Tuning a minibinder against the archaeal protein Alba

The target was Alba, a DNA/RNA-binding protein from a Candidatus Bathyarchaeota archaeon.

Target sequence: MGSQLDTIKVGKKEVWAYVTACITSFNSGCKELTIRARGDAISKAVDVVNSLERSFLKKIDIKDIKISSDELEDGDKKIWKSAIEIRIAIS

The starting design was a 68-residue minibinder: SEEEEEEDAEELRKKLEEALEELQKFFKKNPGALLNDDEDNEEIDKKLKKLFERFMEAVEKIQEAEQQ

Backbone model:
């Protein structure tokens, strides 16, 4: 099938879209997902996790939270963006 | 009356399973649904939102039945 992911990058779509993808992946047999976001999307990534906990189908266990500052290149320039990686699992 | 209000726990479970299957089919047909935010995704986003709403309705009905 190949449509299920173990890593979800949070971008410009609304929170519900990422929540739905997480639920679908967990229901397809995934036990653990990683939620990644940079910059403005970081607060949305947290909202995704909180919304999953409210969906109540299964208990969500937050396994790890990492924060970092990613170095990105834009042509000749170097820029830095805050980043988050949240590892979640179902029990 | 009491059995009639609780009836069809199997039917509620079946509706939830159907909603989940529709979501799985959606992501299989639309593997890039989460990637690009271009205008071309508006119809895909509307479809996904409807499927999500149906899933949440099924969840709410099960929650209501379990609280009774």
């Amino acid at each position: 099938m190949g449509s299920q992911l173990d890593t979800i990058k949070v971008g410009k779509k609304e929170v519900w879209a990422y929540v739905t993808a997480c639920i679908t992946s967990f229901n397809s047999g995934c036990k653990e997902l990683t939620i990644r976001a940079r910059g403005d999307a970081i607060s949305k990534a947290v909202d995704v996790v909180n919304s999953l906990e409210r969906s109540f189908l299964k208990k969500i266990d937050i396994k790890d939270i990492k924060i970092s500052s990613d170095e990105l290149e834009d042509g000749d320039k170097k820029i830095w963006k805050s980043a988050i990686e949240i590892r979640i699992a179902i029990s | 009356s009491e059995e009639e209000e609780e009836e069809d726990a199997e039917e509620l479970r079946k509706k939830l399973e159907e909603a989940l299957e529709e979501l799985q089919k959606f992501f299989k047909k639309n593997p890039g649904a989460l990637l690009n935010d271009d205008e071309d995704n508006e119809e895909i986003d509307k479809k996904l939102k409807k499927l999500f709403e149906r899933f949440m309705e099924a969840v709410e009905k099960i929650q209501e039945a379990e609280q009774q």

The site centered on Alba's helix running from Trp16 to Ser28, flanked by a loop carrying Gly11, Lys12 and Lys13 and by a patch from Arg54 to Leu57. The binder covered it with two helices and their connecting loop. All structures and outcomes here were computed, with no affinity measurements behind them. Each mutant was compared with the parent sequence, meaning the best design up to that point.

Applied to this binder, Phe55 to Tyr was predicted to benefit binding. In the second helix, both rings lay against Alba's Ile23, but the tyrosine also formed a hydrogen bond to the backbone of Alba's Ser55. That bond probably explained the gain, which came even though binder Asp37 lost its bond to the target's Lys12 backbone. Tyr55 entered the parent sequence.

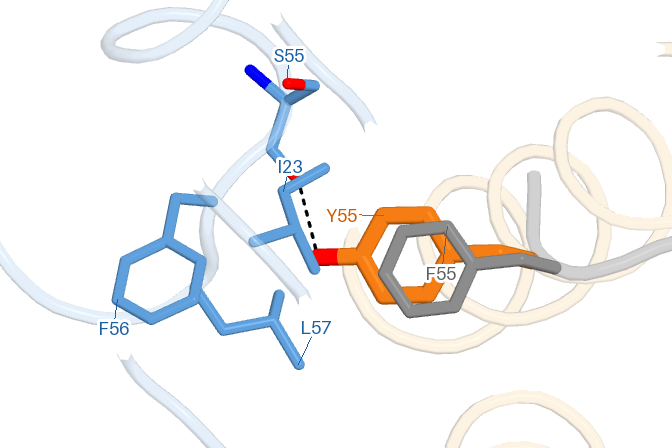
Phe55 to Tyr, with the old side chain in gray, the new in orange, and target Ile23, Ser55, Phe56 and Leu57 in blue. The close-ups each come from a single predicted structure, whose polar contacts are dashed; a bond that most other predictions lack is treated as absent in the text.

I'd call the next mutation, Lys49 to Pro, a predicted loser for binding. Either residue touched Alba's Trp16, but binder Asp45 lost its salt bridge to target Lys13, and binder Leu48 left target Ala17. Proline lacks the backbone hydrogen that holds a helix together, so distortion of the second helix may have outweighed contacts gained elsewhere.

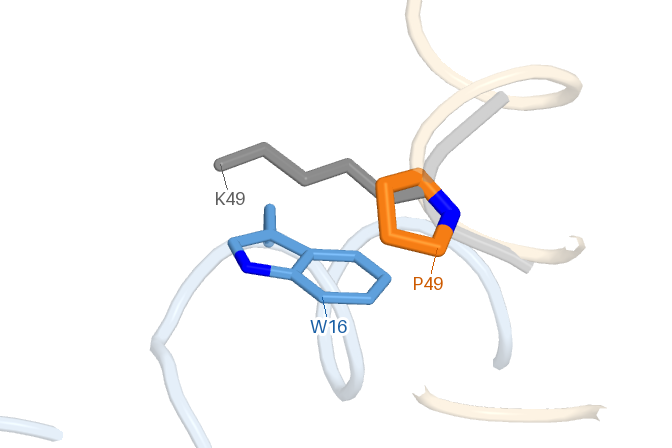
Lys49 to Pro beside target Trp16.

The mutant combining Leu23 to Asp with Asp37 to Tyr looked like a step backward in the predictions. Tyr37, in the loop, reached Alba's Lys13, Ala17 and Tyr18, but Asp23, in the first helix, gave up leucine's contact with Alba's Thr20, and the binder shifted. Placing a charge at a nonpolar contact was a plausible cost, though neither mutation was tested alone.

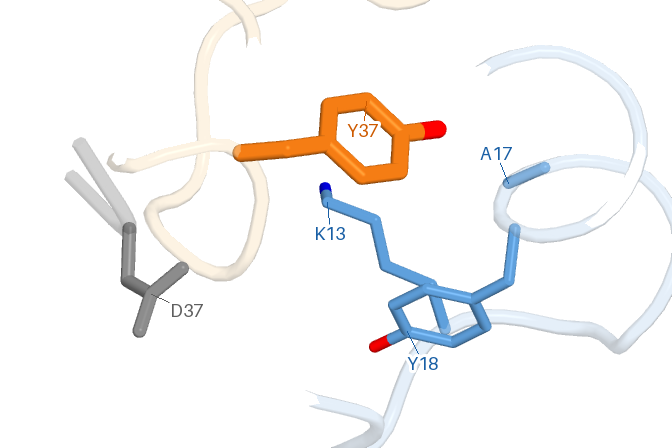
Asp37 to Tyr near target Lys13, Ala17 and Tyr18, with the old binder laid onto the new pose.

Gln24 to Met was predicted to be neutral for binding. In the parent sequence, this first-helix glutamine rested on Alba's Thr24 and hydrogen bonded to its Asn27 backbone. Methionine lay across target Thr24, Asn27 and Ser28, apparently trading the bond for broader packing. Glutamine stayed.

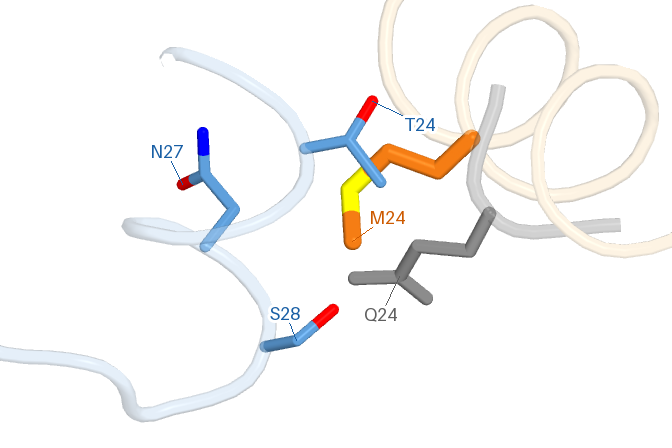
Gln24 to Met with target Thr24, Asn27 and Ser28.

I'd call Gln24 to Thr neutral for predicted binding. The shorter side chain only grazed Alba's Thr24 and Ser28 and made no bond to Asn27, suggesting that the glutamine's bond was worth little. The parent sequence was unchanged.

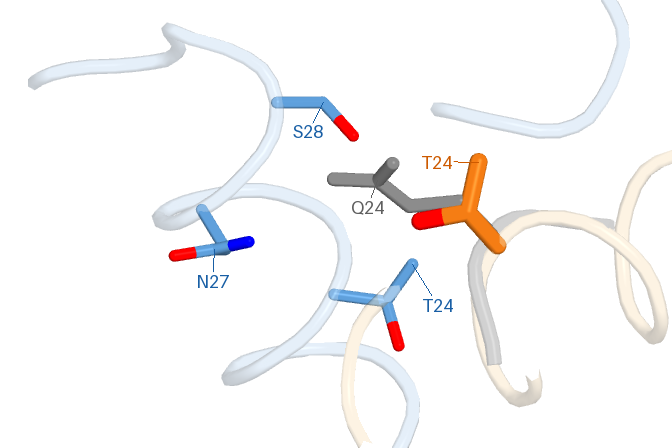
Gln24 to Thr with target Thr24, Asn27 and Ser28.

Honestly, the Asn36 to His mutant looked like a wash as modelled. Both loop residues merely brushed Alba's Lys13, so there seemed little to gain or lose, and the mutation was not kept.

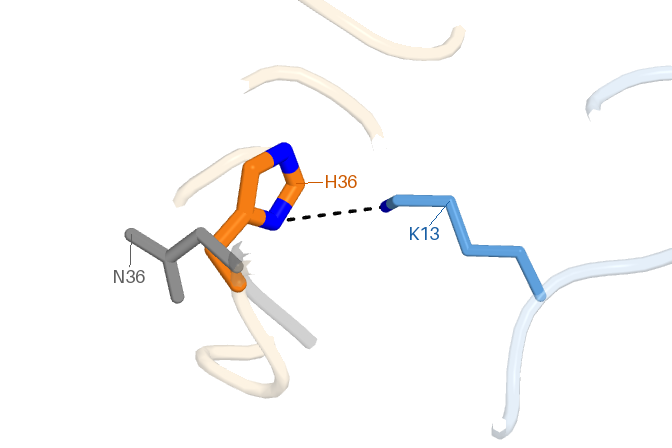
Asn36 to His near target Lys13.

Applied together, Leu16 to Phe and Leu23 to Gln were predicted to harm binding. Both first-helix positions gained contact: Phe16 settled against Alba's Leu57, which leucine had only skimmed, and Gln23 kept target Thr20 while hydrogen bonding to Thr24. However, binder Leu48 and Phe52 lost target Ala17 and Thr20, respectively. Disturbed central packing may have been the cost, but it could not be assigned to either mutation.

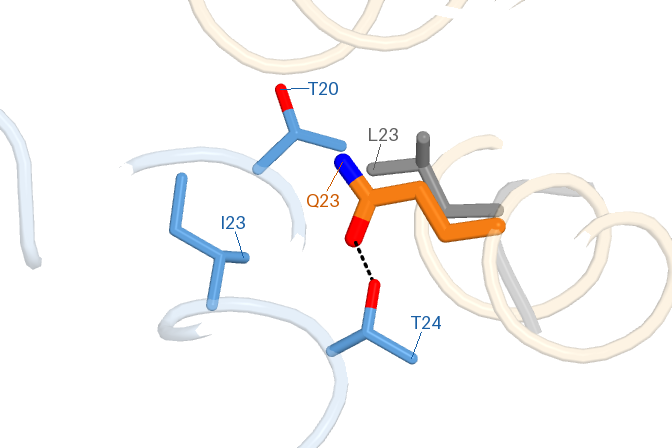
Leu23 to Gln with target Thr20, Ile23 and Thr24.

I'd call Asp37 to Glu a draw for computed binding. In this parent sequence the aspartate had no lasting hold on Alba, and the longer glutamate scarcely reached the target's Lys9 and Lys12. Exchanging one loosely engaged acid for another seemed to matter little, and Asp37 stayed.

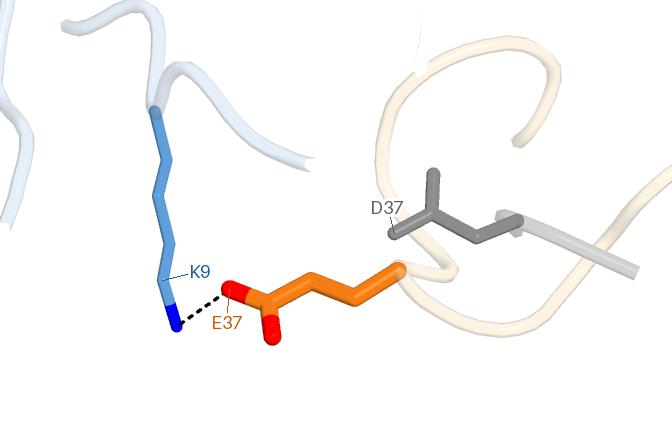
Asp37 to Glu near target Lys9, with the old binder laid onto the new pose.

The mutant carrying Leu23 to Ile and Asp37 to Arg came out as a predicted setback. Isoleucine still met Alba's Thr20, and arginine found no stable partner. Binder Gln24 lost its bond to target Asn27, but that had been tolerated before, so the contacts offered no clear explanation. A positive charge near Alba's lysines, or a beta-branched residue in a helix, could have been unfavorable.

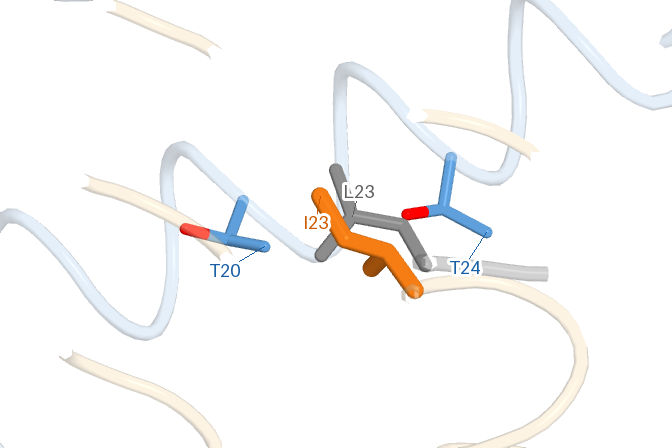
Leu23 to Ile with target Thr20 and Thr24.

Asp45 to Leu together with Gln63 to Lys was predicted to benefit binding. Both sat in the second helix. Leu45 replaced the salt bridge to Alba's Lys13 with packing, presumably along the lysine's hydrocarbon stem. Where glutamine had hardly made contact, Lys63 hydrogen bonded to the target's Arg54 backbone and leaned on Leu57. Binder Asp37 also settled against target Gly11 and regained its bond to the Lys12 backbone. The credit could not be divided, and both mutations joined the parent sequence.

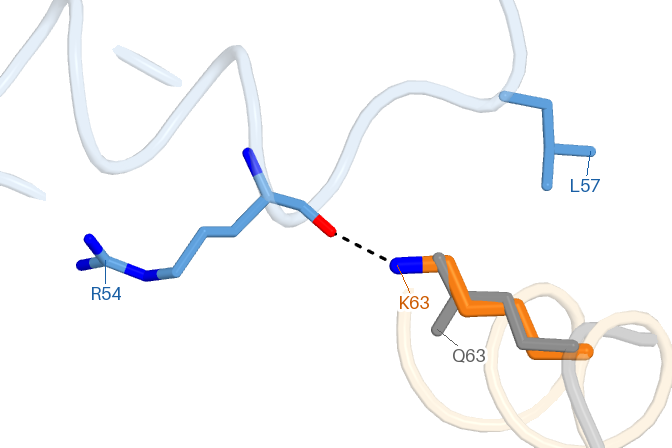
Gln63 to Lys with target Arg54 and Leu57.

I'd call Asp37 to Glu paired with Val59 to Met a loser for predicted binding. Methionine, in the second helix, kept valine's contact with Alba's Leu57. Glutamate lost the aspartate's fit against target Gly11 and Lys12, including the backbone bond. A formerly neutral swap may have become costly once Asp37 was engaged, although Met59 could also have contributed.

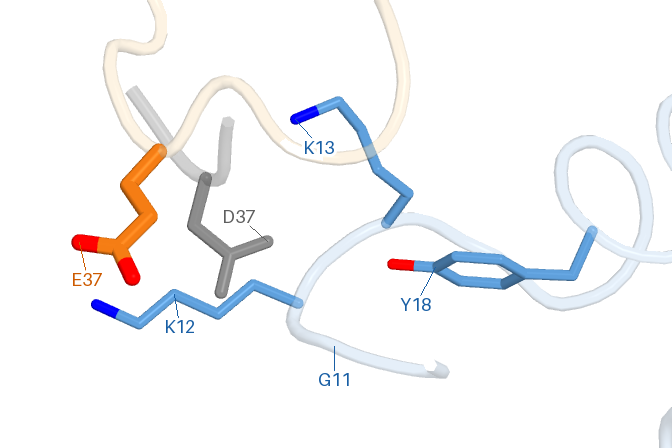
Asp37 to Glu with target Gly11, Lys12, Lys13 and Tyr18.

Honestly, the Tyr55 to Ile mutant looked like a step backward in the modelling. Isoleucine only grazed Alba's Ile23 and Ser55, and packing rearranged elsewhere. Without the ring's reach or its hydroxyl, the side chain apparently could not span this part of the site.

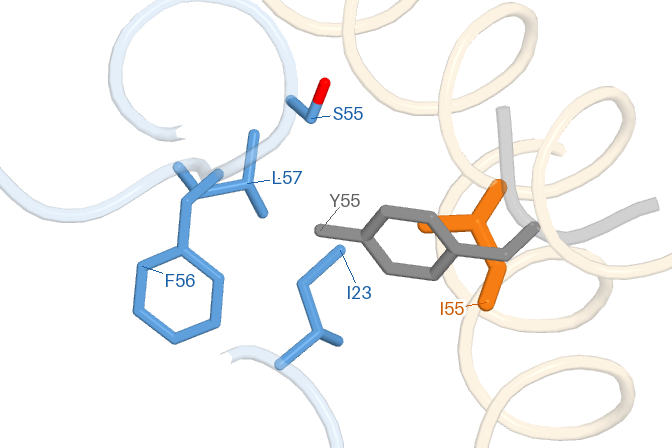
Tyr55 to Ile with target Ile23, Ser55, Phe56 and Leu57.

Phe52 to Met was predicted to be detrimental to binding. From the second helix, phenylalanine had pressed against Alba's Trp16 and Thr20. Methionine kept Thr20 and reached target Ile23 but let go of Trp16, suggesting that a flexible chain was a poor substitute for contact between aromatic rings.

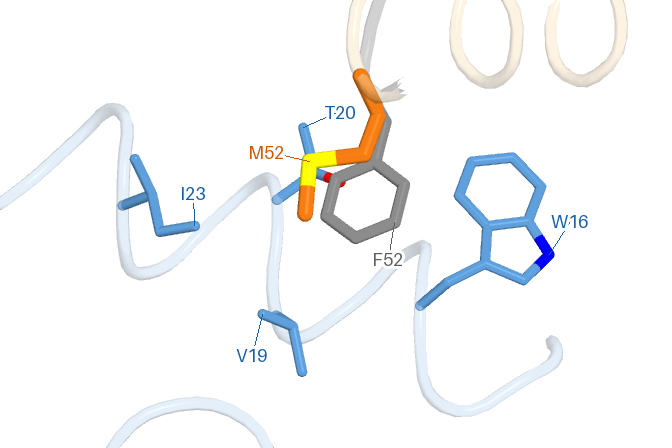
Phe52 to Met with target Trp16, Val19, Thr20 and Ile23.

I'd call Asp37 to Asn a heavy loser for predicted binding. Although almost the same size as aspartate, asparagine lost the contacts with Alba's Gly11 and Lys12, backbone bond included, and only brushed Lys13. The negative charge probably helped to seat this short side chain against the lysine-rich loop.

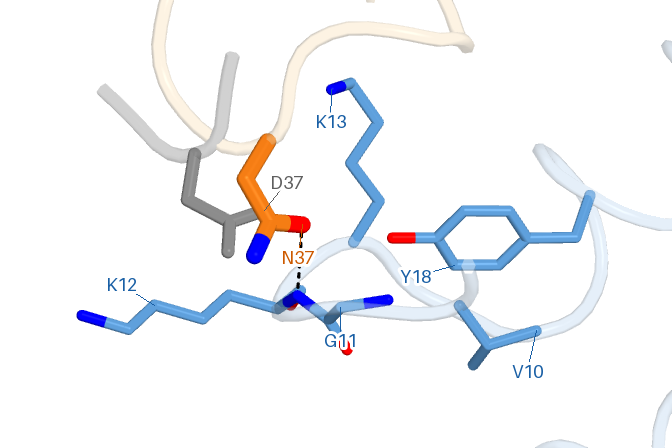
Asp37 to Asn with target Val10, Gly11, Lys12, Lys13 and Tyr18.

The Tyr55 to Phe mutant looked like a large step backward in the predictions. The ring still lay on Alba's Ile23, but the bond to its Ser55 backbone vanished, again pointing to the hydroxyl. Binder Asp37 also lost its hold on target Lys12, which may explain why the reversal cost more than the original mutation had gained.

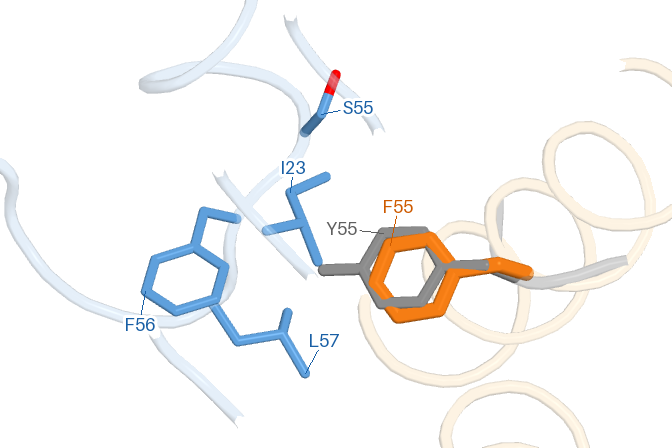
Tyr55 to Phe with target Ile23, Ser55, Phe56 and Leu57.

Applied to the binder's loop, Leu34 to Val was predicted to benefit binding. Valine retained Alba's Ala17 and Tyr18 and exchanged packing on Lys13 for a backbone hydrogen bond to it. Binder Glu39 gained a backbone bond to the same lysine, while binder Leu35 and Phe52 reached target Tyr18 and Val19, respectively. The smaller side chain may have let the loop sit more snugly, and Val34 was kept.

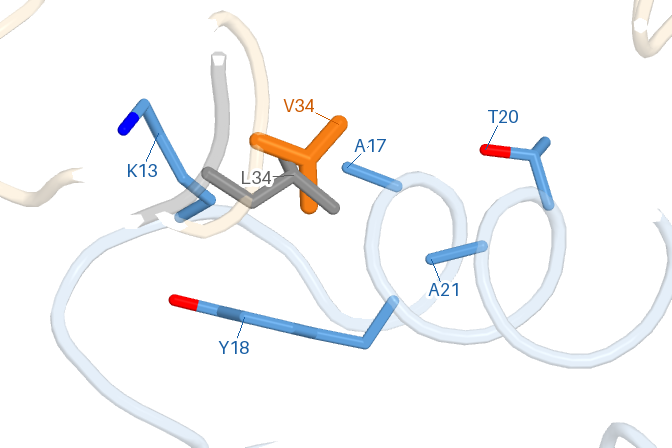
Leu34 to Val with target Lys13, Ala17, Tyr18, Thr20 and Ala21.

The best design overall carried Leu34 to Val, Asp45 to Leu, Phe55 to Tyr and Gln63 to Lys. It was predicted to bind far better than the starting design, with a confidently modelled interface.

Final sequence: SEEEEEEDAEELRKKLEEALEELQKFFKKNPGAVLNDDEDNEEILKKLKKLFERYMEAVEKIKEAEQQ

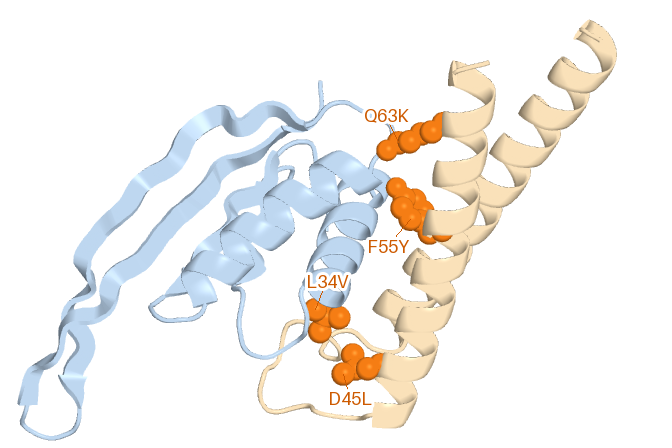
The final complex, with Alba in pale blue, the binder in pale orange and the mutated side chains as orange spheres.

Against Alba's central helix, the predictions favored a nonpolar binder surface made of Leu23, Phe27, Leu48 and an aromatic Phe52, although Phe27 and Leu48 were never varied. On one flank, they favored Tyr55, with a ring for target Ile23 and a hydroxyl for the Ser55 backbone. On the other, they favored a short, acidic Asp37 at the target's Lys12 backbone and a compact Val34 in a loop bonded to target Lys13. Binder Leu45 and Lys63 were favored as a pair, while positions 24 and 36 tolerated the substitutions tried.

The predictions argued against proline at binder position 49, removing the ring at 52 or the hydroxyl at 55, and neutralizing an engaged Asp37. Every mutant that replaced Leu23 also fared worse, though always alongside a second mutation, so leucine remained the cautious choice there.